How can one antibody surface satisfy a site that is part charged and part greasy? On the large ribosomal subunit protein uL23 of Anaeromyxobacter dehalogenans, the site in question mixes lysines, arginines and an aspartate with nonpolar side chains and exposed backbone. Burying nonpolar surface is generally favorable, but every polar group that loses its water needs a new partner.

Target sequence: MNLAVQDVVKRPLITEKAERAREASRQYAFEVHRDATKIQVKQAVEKLFNVHVLDVRTAIARGKNKRVGRNVGRRPNWKKAYVTLKEGDTIALFEGT

Starting antibody Fv, heavy and light variable domains: VH: QVQLQESGPGLVKPSETLSLTCTVSGFSVSGSEWHWVRQAPGKGLEWLGVIFTNGNTEYNTPFTSRLTISVDTSKNQFSLKLSSVTAADTAVYYCAREDLYVIRHWGQGTLVTVSS VL: EIVLTQSPDFQSVTPKEKVTITCRASQSAYLFLHWYQQKPDQSPKLLIKHADYLLSGIPSRFSGSGSGTDFTLTINSLEAEDAATYYCQQNLLFPWTFGQGTKLEIK

Folding the sequences together gives this model.
Amino acid sequence: MNLAVQDVVKRPLITEKAERAREASRQYAFEVHRDATKIQVKQAVEKLFNVHVLDVRTAIARGKNKRVGRNVGRRPNWKKAYVTLKEGDTIALFEGT
Amino acid sequence: QVQLQESGPGLVKPSETLSLTCTVSGFSVSGSEWHWVRQAPGKGLEWLGVIFTNGNTEYNTPFTSRLTISVDTSKNQFSLKLSSVTAADTAVYYCAREDLYVIRHWGQGTLVTVSS
Amino acid sequence: EIVLTQSPDFQSVTPKEKVTITCRASQSAYLFLHWYQQKPDQSPKLLIKHADYLLSGIPSRFSGSGSGTDFTLTINSLEAEDAATYYCQQNLLFPWTFGQGTKLEIK
């Protein structure tokens, strides 16, 4: 899918797991479009946050099951990305508040 | 083409629960994130909250104790319940669909008046 | 919470003139700032997403610029149908917030 830069990054992920990844290896976590490639993620993060990206790792997270009455529905899968920045670059949003 | 239509009572008594339904056409309610936004007469837009595809919600801070957003997949609808209403809750209420991470499609809006 | 403050609150303008509306964020929204138009008795309409991306079907006289805390919506040559209230909106952090609105009227 040919995605516009604006359509690649959904939101930053500020979770306990994402925080540990940032502290341990300077990886910043994002929810991204399920069809986004690593190259598209790199380009989008660089533009949206004005940083230089050295590496991108992506993973598909399974949607959680949800019970609705006697029915069990499965939430859609979603894609996360872990982005490593050039030394000296940061995204202040991920720093604690 | 996605179409959204708000429905519900136009008049609600103080201290009661405001209940609105948004009927979705042209798209599955389970396939997107759905928002509620309101606008008091002569005032600006106020974001109320969202329900995600996984069933999680986020509510604007003043509404966390009073607001419930839910989905009914069998009717292809999502709904809003706002408890303990006052005259300050009088507004036009919009349902909206998030598309590519921004609010893109809006219902026509429905005026709800809180009055005895 | 990111507070958005628009300026001016109200502006009466002559057709064909250039109009500038500003939106200031209380903390950086990066490029996660969007512009809506709302005509009287109508639902809001998305004009520009991510600061400067003009949606398909929106006239080219509309443009957006800015990043971080300072954003601008520009109408290069105002048309009569542009009389409306304009809102900026951020979606970087929950709660999502709108600016208070800028009402444009035609002289």

Residues are numbered sequentially along each chain, not by an antibody scheme. All structures and binding outcomes here come from computation, not experiment. Each design is made from, and compared with, the best one so far, called the reference.

## Design 1

Q: Would light L92→Y be considered an affinity-maturing mutation?

A: No, it sharply erodes predicted affinity. This CDR-L3 leucine rests against target L93, a nonpolar pairing. With tyrosine, the complex cannot be modelled reliably, perhaps because the larger, hydroxyl-tipped ring does not fit. The starting design remains the reference.

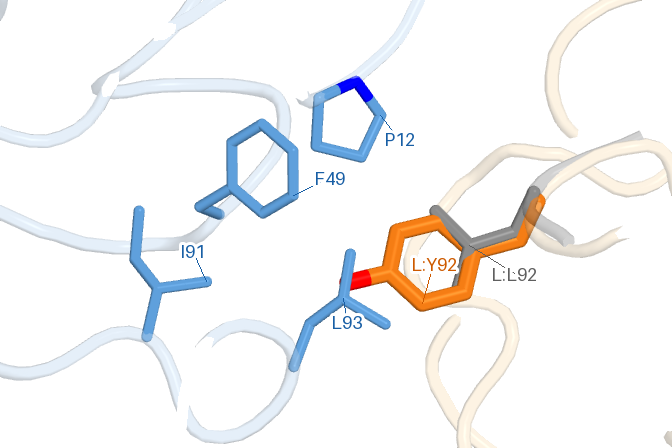
Light L92→Y laid onto the reference pose, with the old side chain gray, the new one orange, and target P12, F49, I91 and L93 blue. In every panel, a dashed line is a polar contact in that particular model; the description keeps to bonds found in a majority of the models.

## Design 2

Q: Does light L31→R leave the target bound more firmly than the reference does?

A: No, less firmly, by prediction. This CDR-L1 leucine lies against K47 and L48 on a target helix. Arginine yields no dependable structure, but it may bring positive charge near the lysine while sacrificing nonpolar contact. Leucine stays.

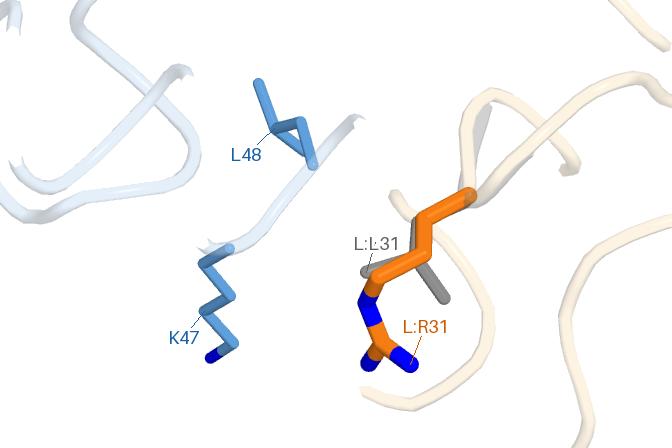
Light L31→R beside target K47 and L48.

## Design 3

Q: If I introduce light Y30→M, does binding go down?

A: Yes, predicted binding drops steeply. In CDR-L1, the tyrosine contacts target F49 and hydrogen-bonds to the backbone of target A92. The design's placement is uncertain, but methionine has neither ring nor hydroxyl, and either loss could matter. Tyrosine stays.

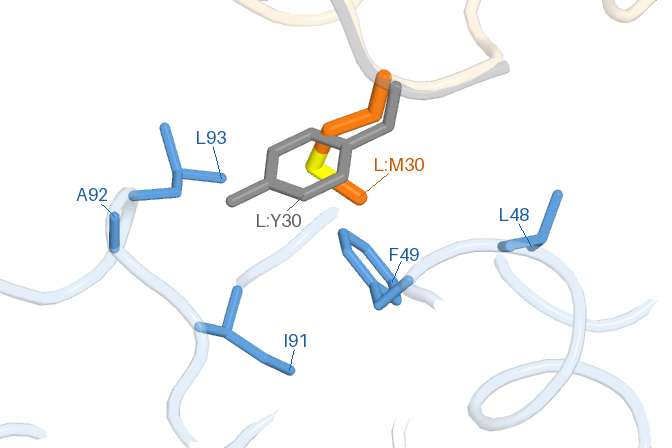
Light Y30→M overlaid on the reference pose, with target F49, I91 and A92.

## Design 4

Q: Would heavy F52→W / light Y30→F tighten or loosen the grip on the target?

A: Loosen it greatly, as computed. Heavy F52, in CDR-H2, lies against target R11, and tryptophan adds bulk there. Phenylalanine at light 30 keeps the ring but lacks a hydroxyl to offer target A92. No trustworthy structure emerges, and the loss cannot be assigned to either mutation. Both are dropped.

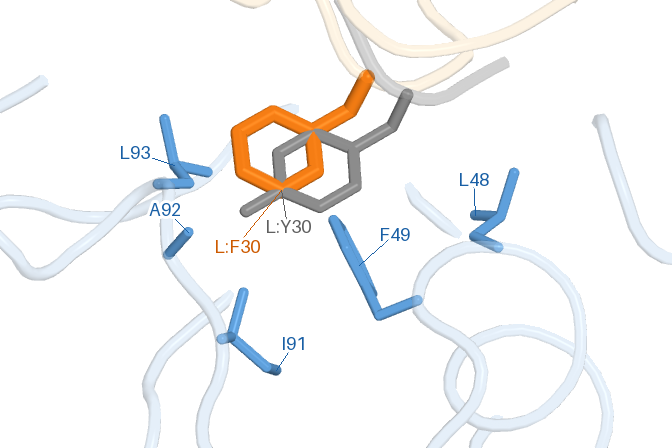
Light Y30→F with target F49, I91 and A92.

## Design 5

Q: Is light Y53→D expected to increase affinity for the target?

A: No; little change is expected. The CDR-L2 tyrosine leans on target Q6, whereas aspartate sits near the negative charge of target D7. Losing a ring and approaching a like charge both look costly, so the contacts do not explain the tie. The reference is unchanged.

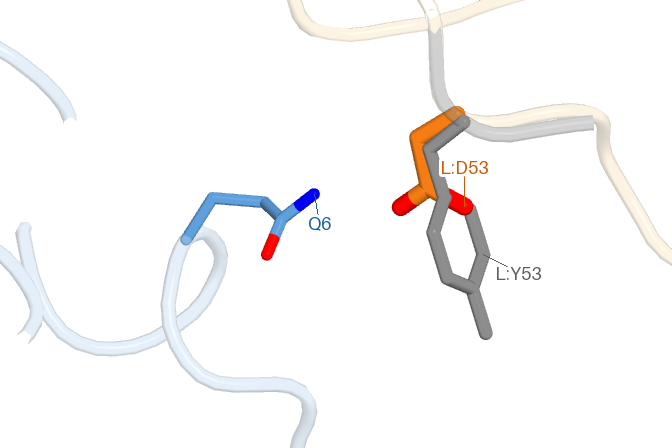
Light Y53→D beside target Q6.

## Design 6

Q: Does light D52→E hurt or help binding to the target?

A: It helps, according to the prediction. The CDR-L2 aspartate has no consistent partner on the target, while glutamate forms a salt bridge with target K47. The charge is the same, so the extra methylene probably supplies the reach. This design becomes the reference.

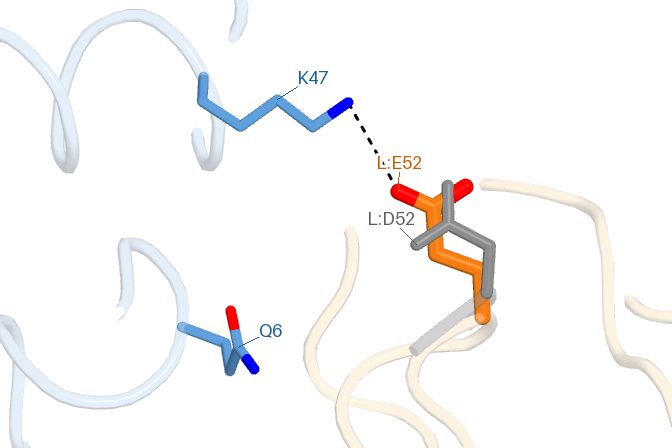
Light D52→E with target Q6 and K47.

## Design 7

Q: Would heavy Y101→F count as affinity maturation?

A: No, it erodes computed affinity. This CDR-H3 tyrosine nestles among target D7, V9, K10 and H33, hydrogen-bonding to the H33 backbone. Phenylalanine retains only the contacts with target V9 and K10. The hydroxyl therefore seems both to make the bond and to help seat the ring. Tyrosine is kept.

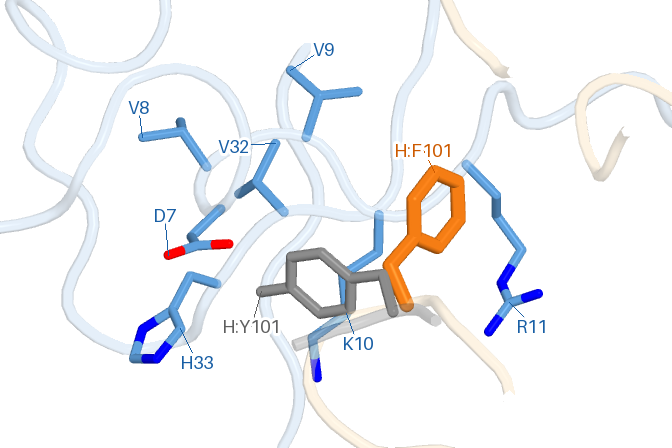
Heavy Y101→F among target D7, V9, K10 and H33.

## Design 8

Q: I'm curious: does light Y30→L hold the target more firmly than the reference?

A: No, far less firmly in the prediction. In the current reference, the tyrosine touches target I91 as well as F49 and still bonds to the A92 backbone. Leucine gives no settled binding arrangement, suggesting that nonpolar character alone is insufficient here. The reference stands.

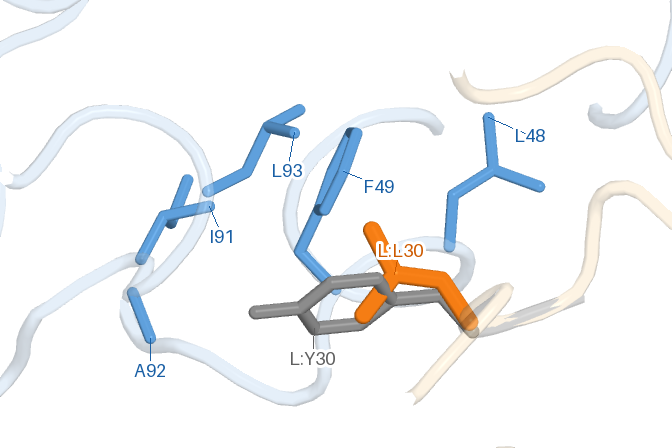
Light Y30→L superimposed on the reference pose, with target F49, I91 and A92.

## Design 9

Q: So if I introduce heavy Y101→W / light L93→M, does binding go down?

A: Yes, it is predicted to fall a long way. Tryptophan may be unable to reproduce the tyrosine's bond to target H33. In CDR-L3, a more flexible methionine replaces the leucine that meets the target's own L93. The structure is uncertain and the effects cannot be separated. Neither mutation is kept.

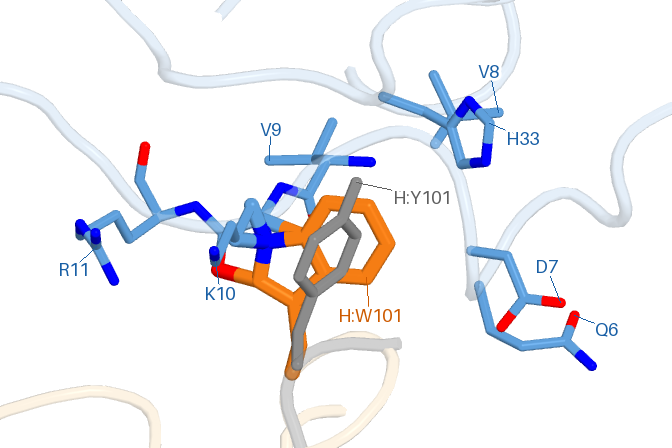
Heavy Y101→W among target D7, V9, K10 and H33.

## Design 10

Q: Would light Y30→G tighten or loosen the antibody's grip?

A: Loosen it severely, by prediction. Glycine leaves no side chain to cover target F49 and I91 or reach the A92 backbone, and it may also make CDR-L1 floppier. The antibody cannot be placed with confidence, and tyrosine remains.

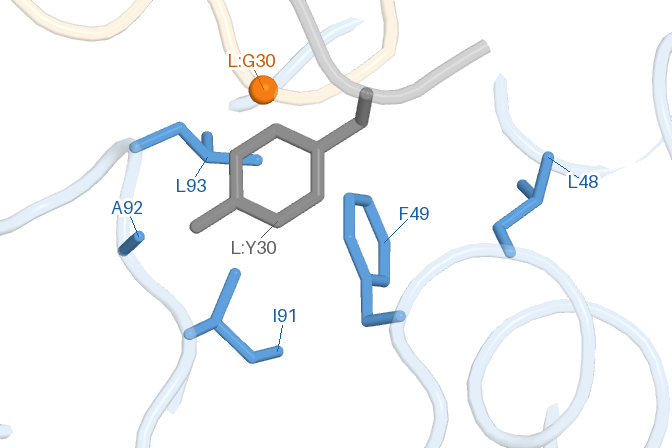
Light Y30→G with target F49, I91 and A92.

## Design 11

Q: Is light Y53→A expected to raise affinity?

A: No; a decrease is expected. Alanine only grazes target Q6, where the ring rests in the reference. Neighboring light E52 also loses its salt bridge to target K47. Heavy E98 gains a bridge to target K10, and light H50 a hydrogen bond to the target Q6 backbone, but these apparently do not compensate. The mutation is dropped.

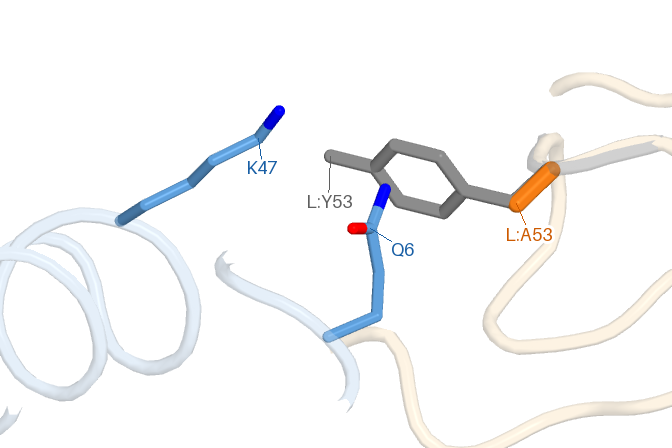
Light Y53→A with target Q6 and K47.

## Design 12

Q: Does heavy Y101→Q / light Y53→T hurt or help binding?

A: It hurts predicted binding badly. Smaller polar side chains replace the heavy-chain ring beside target V9, K10 and H33 and the light-chain ring on target Q6. Lost packing is a plausible cause, though no reliable structure confirms it and each mutation's share is unknown. Both tyrosines stay.

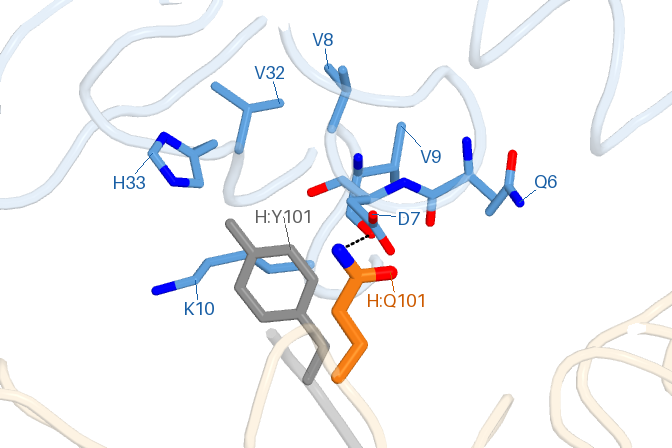
Heavy Y101→Q among target D7, V9, K10 and H33.

## Design 13

Q: Would heavy L100→G mature the antibody's affinity?

A: No, it erodes modelled affinity. This CDR-H3 leucine sits against target D7, which glycine scarcely reaches. A nonpolar side chain can evidently pack beside a charged residue, and the cost may come from losing that contact or from added loop flexibility. Leucine is retained.

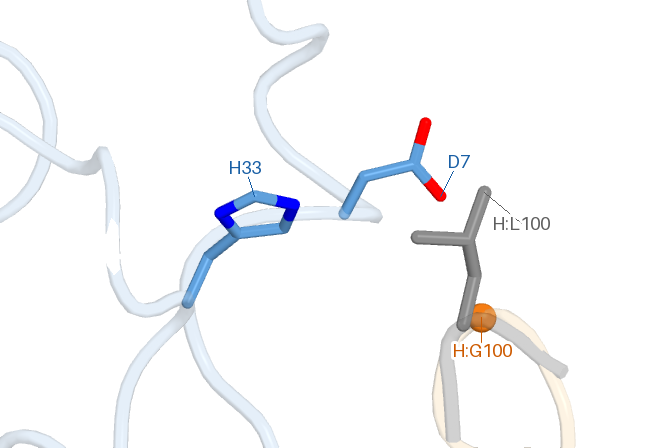
Heavy L100→G with target D7 and H33.

## Design 14

Q: Does heavy N54→G leave the target bound more firmly than the reference does?

A: Yes, more firmly, as computed. The CDR-H2 asparagine lies against target R75 and makes a backbone hydrogen bond to it. Glycine merely brushes target K66, V68 and R75, so the contacts do not account for the gain. Its backbone freedom might let the loop relax. This design, which also carries light E52, becomes the reference.

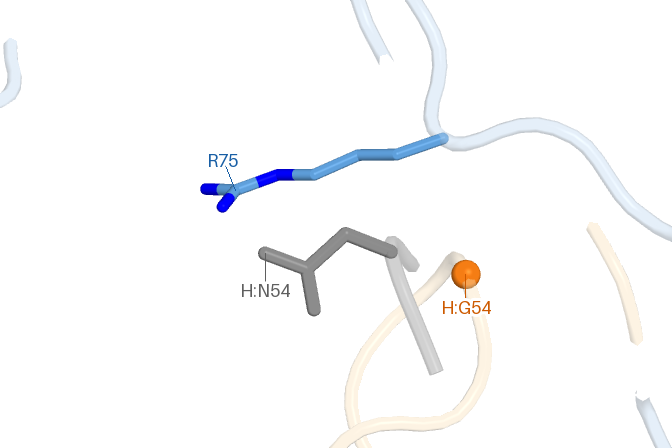
Heavy N54→G beside target R75.

## Design 15

Q: If I introduce light Y30→V, does binding fall?

A: Yes, predicted binding drops sharply. Short, branched valine probably cannot span target F49 and I91 as tyrosine does, and its side chain cannot hydrogen-bond to target A92. No convincing complex emerges, and the reference is unchanged.

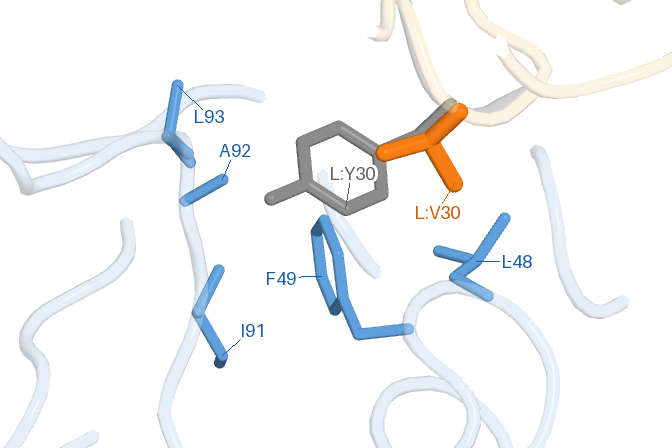
Light Y30→V laid onto the reference pose, with target F49, I91 and A92.

## Design 16

Q: Would heavy E33→D / heavy F52→E tighten or loosen the grip on the target?

A: Tighten it, by prediction. In the reference, heavy E33 in CDR-H1 forms salt bridges with K10 and R11 on a target strand, while heavy F52 hardly touches that arginine. Now heavy D33 pairs with target K10, and heavy E52 with both K10 and R11. Elsewhere, light H50 gains a hydrogen bond to the target Q6 backbone, and heavy Y101 loses its packing against target D7.

Extra negative charge facing this basic patch is a likely explanation, but neither mutation is tested alone. Both pass into the new reference.

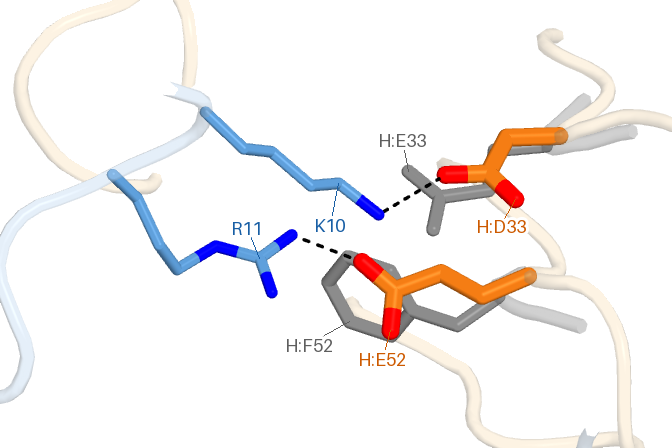
Heavy E33→D / heavy F52→E with target K10 and R11.

## Design 17

Q: Is light Y53→Q expected to increase affinity?

A: No; a decrease is expected. Glutamine trades the ring's contact with target Q6 for glancing ones with target A4, Q6 and D7, and heavy Y101 loses its hydrogen bond to target H33. Since aspartate is tolerated here, ring loss alone is an incomplete explanation. As with alanine, disturbance elsewhere may contribute. Tyrosine stays.

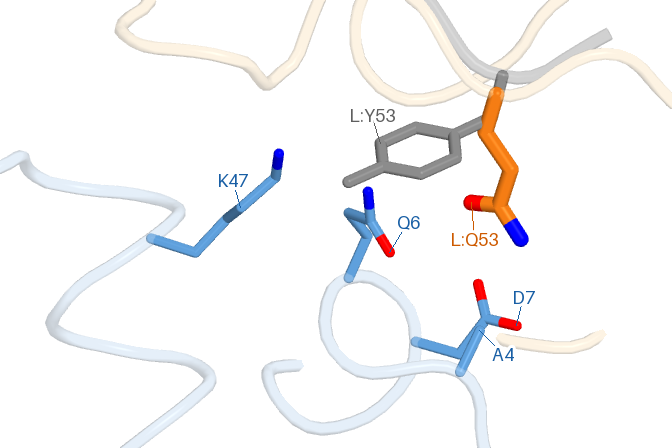
Light Y53→Q with target A4, Q6, D7 and K47.

## What the target wants

The best of the series is design 16, which carries heavy E33→D / heavy F52→E / heavy N54→G / light D52→E. It is predicted to bind far better than the start, and its interface is modelled with confidence.

Final sequence: VH: QVQLQESGPGLVKPSETLSLTCTVSGFSVSGSDWHWVRQAPGKGLEWLGVIETGGNTEYNTPFTSRLTISVDTSKNQFSLKLSSVTAADTAVYYCAREDLYVIRHWGQGTLVTVSS VL: EIVLTQSPDFQSVTPKEKVTITCRASQSAYLFLHWYQQKPDQSPKLLIKHAEYLLSGIPSRFSGSGSGTDFTLTINSLEAEDAATYYCQQNLLFPWTFGQGTKLEIK

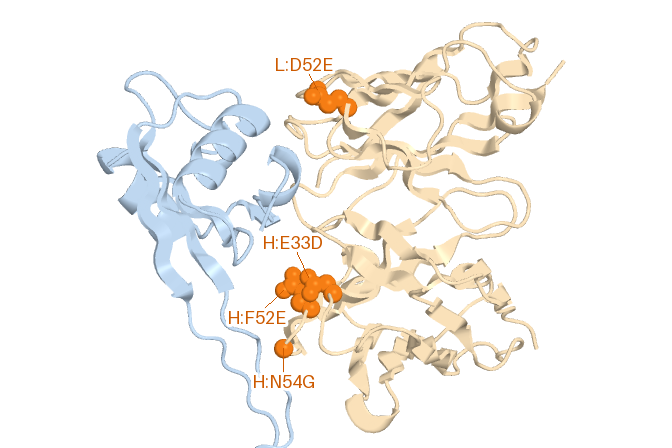
The whole final complex, with the target pale blue, the antibody pale orange, and side chains that differ from the start as orange spheres.

The predictions favor tyrosines that combine packing with a hydrogen bond to target backbone. Light Y30 covers target F49 and I91 and, in the final design, bonds to the backbone of target A92 and L93. Heavy Y101 lies on target V9, K10 and H33 and bonds to the H33 backbone, a role that even phenylalanine fills less well.

They also favor complementary charges with enough reach: heavy D33 and E52 together facing target K10 and R11, and glutamate at light 52 for target K47. Light K49 pairs with target D7, though that position is never varied.

Leucine is preferred over the alternatives tried at light 31, against target K47 and L48, at light 92, against target P12 and L93, and at heavy 100, against target D7. Light F32 and L93 extend the nonpolar contact. Tyrosine suits light 53, with aspartate about equal, and glycine is favored over asparagine at heavy 54.

The predictions argue against aliphatic side chains or glycine at light 30, removing the hydroxyl at heavy 101, arginine at light 31, tyrosine at light 92, glycine at heavy 100, and alanine or glutamine at light 53.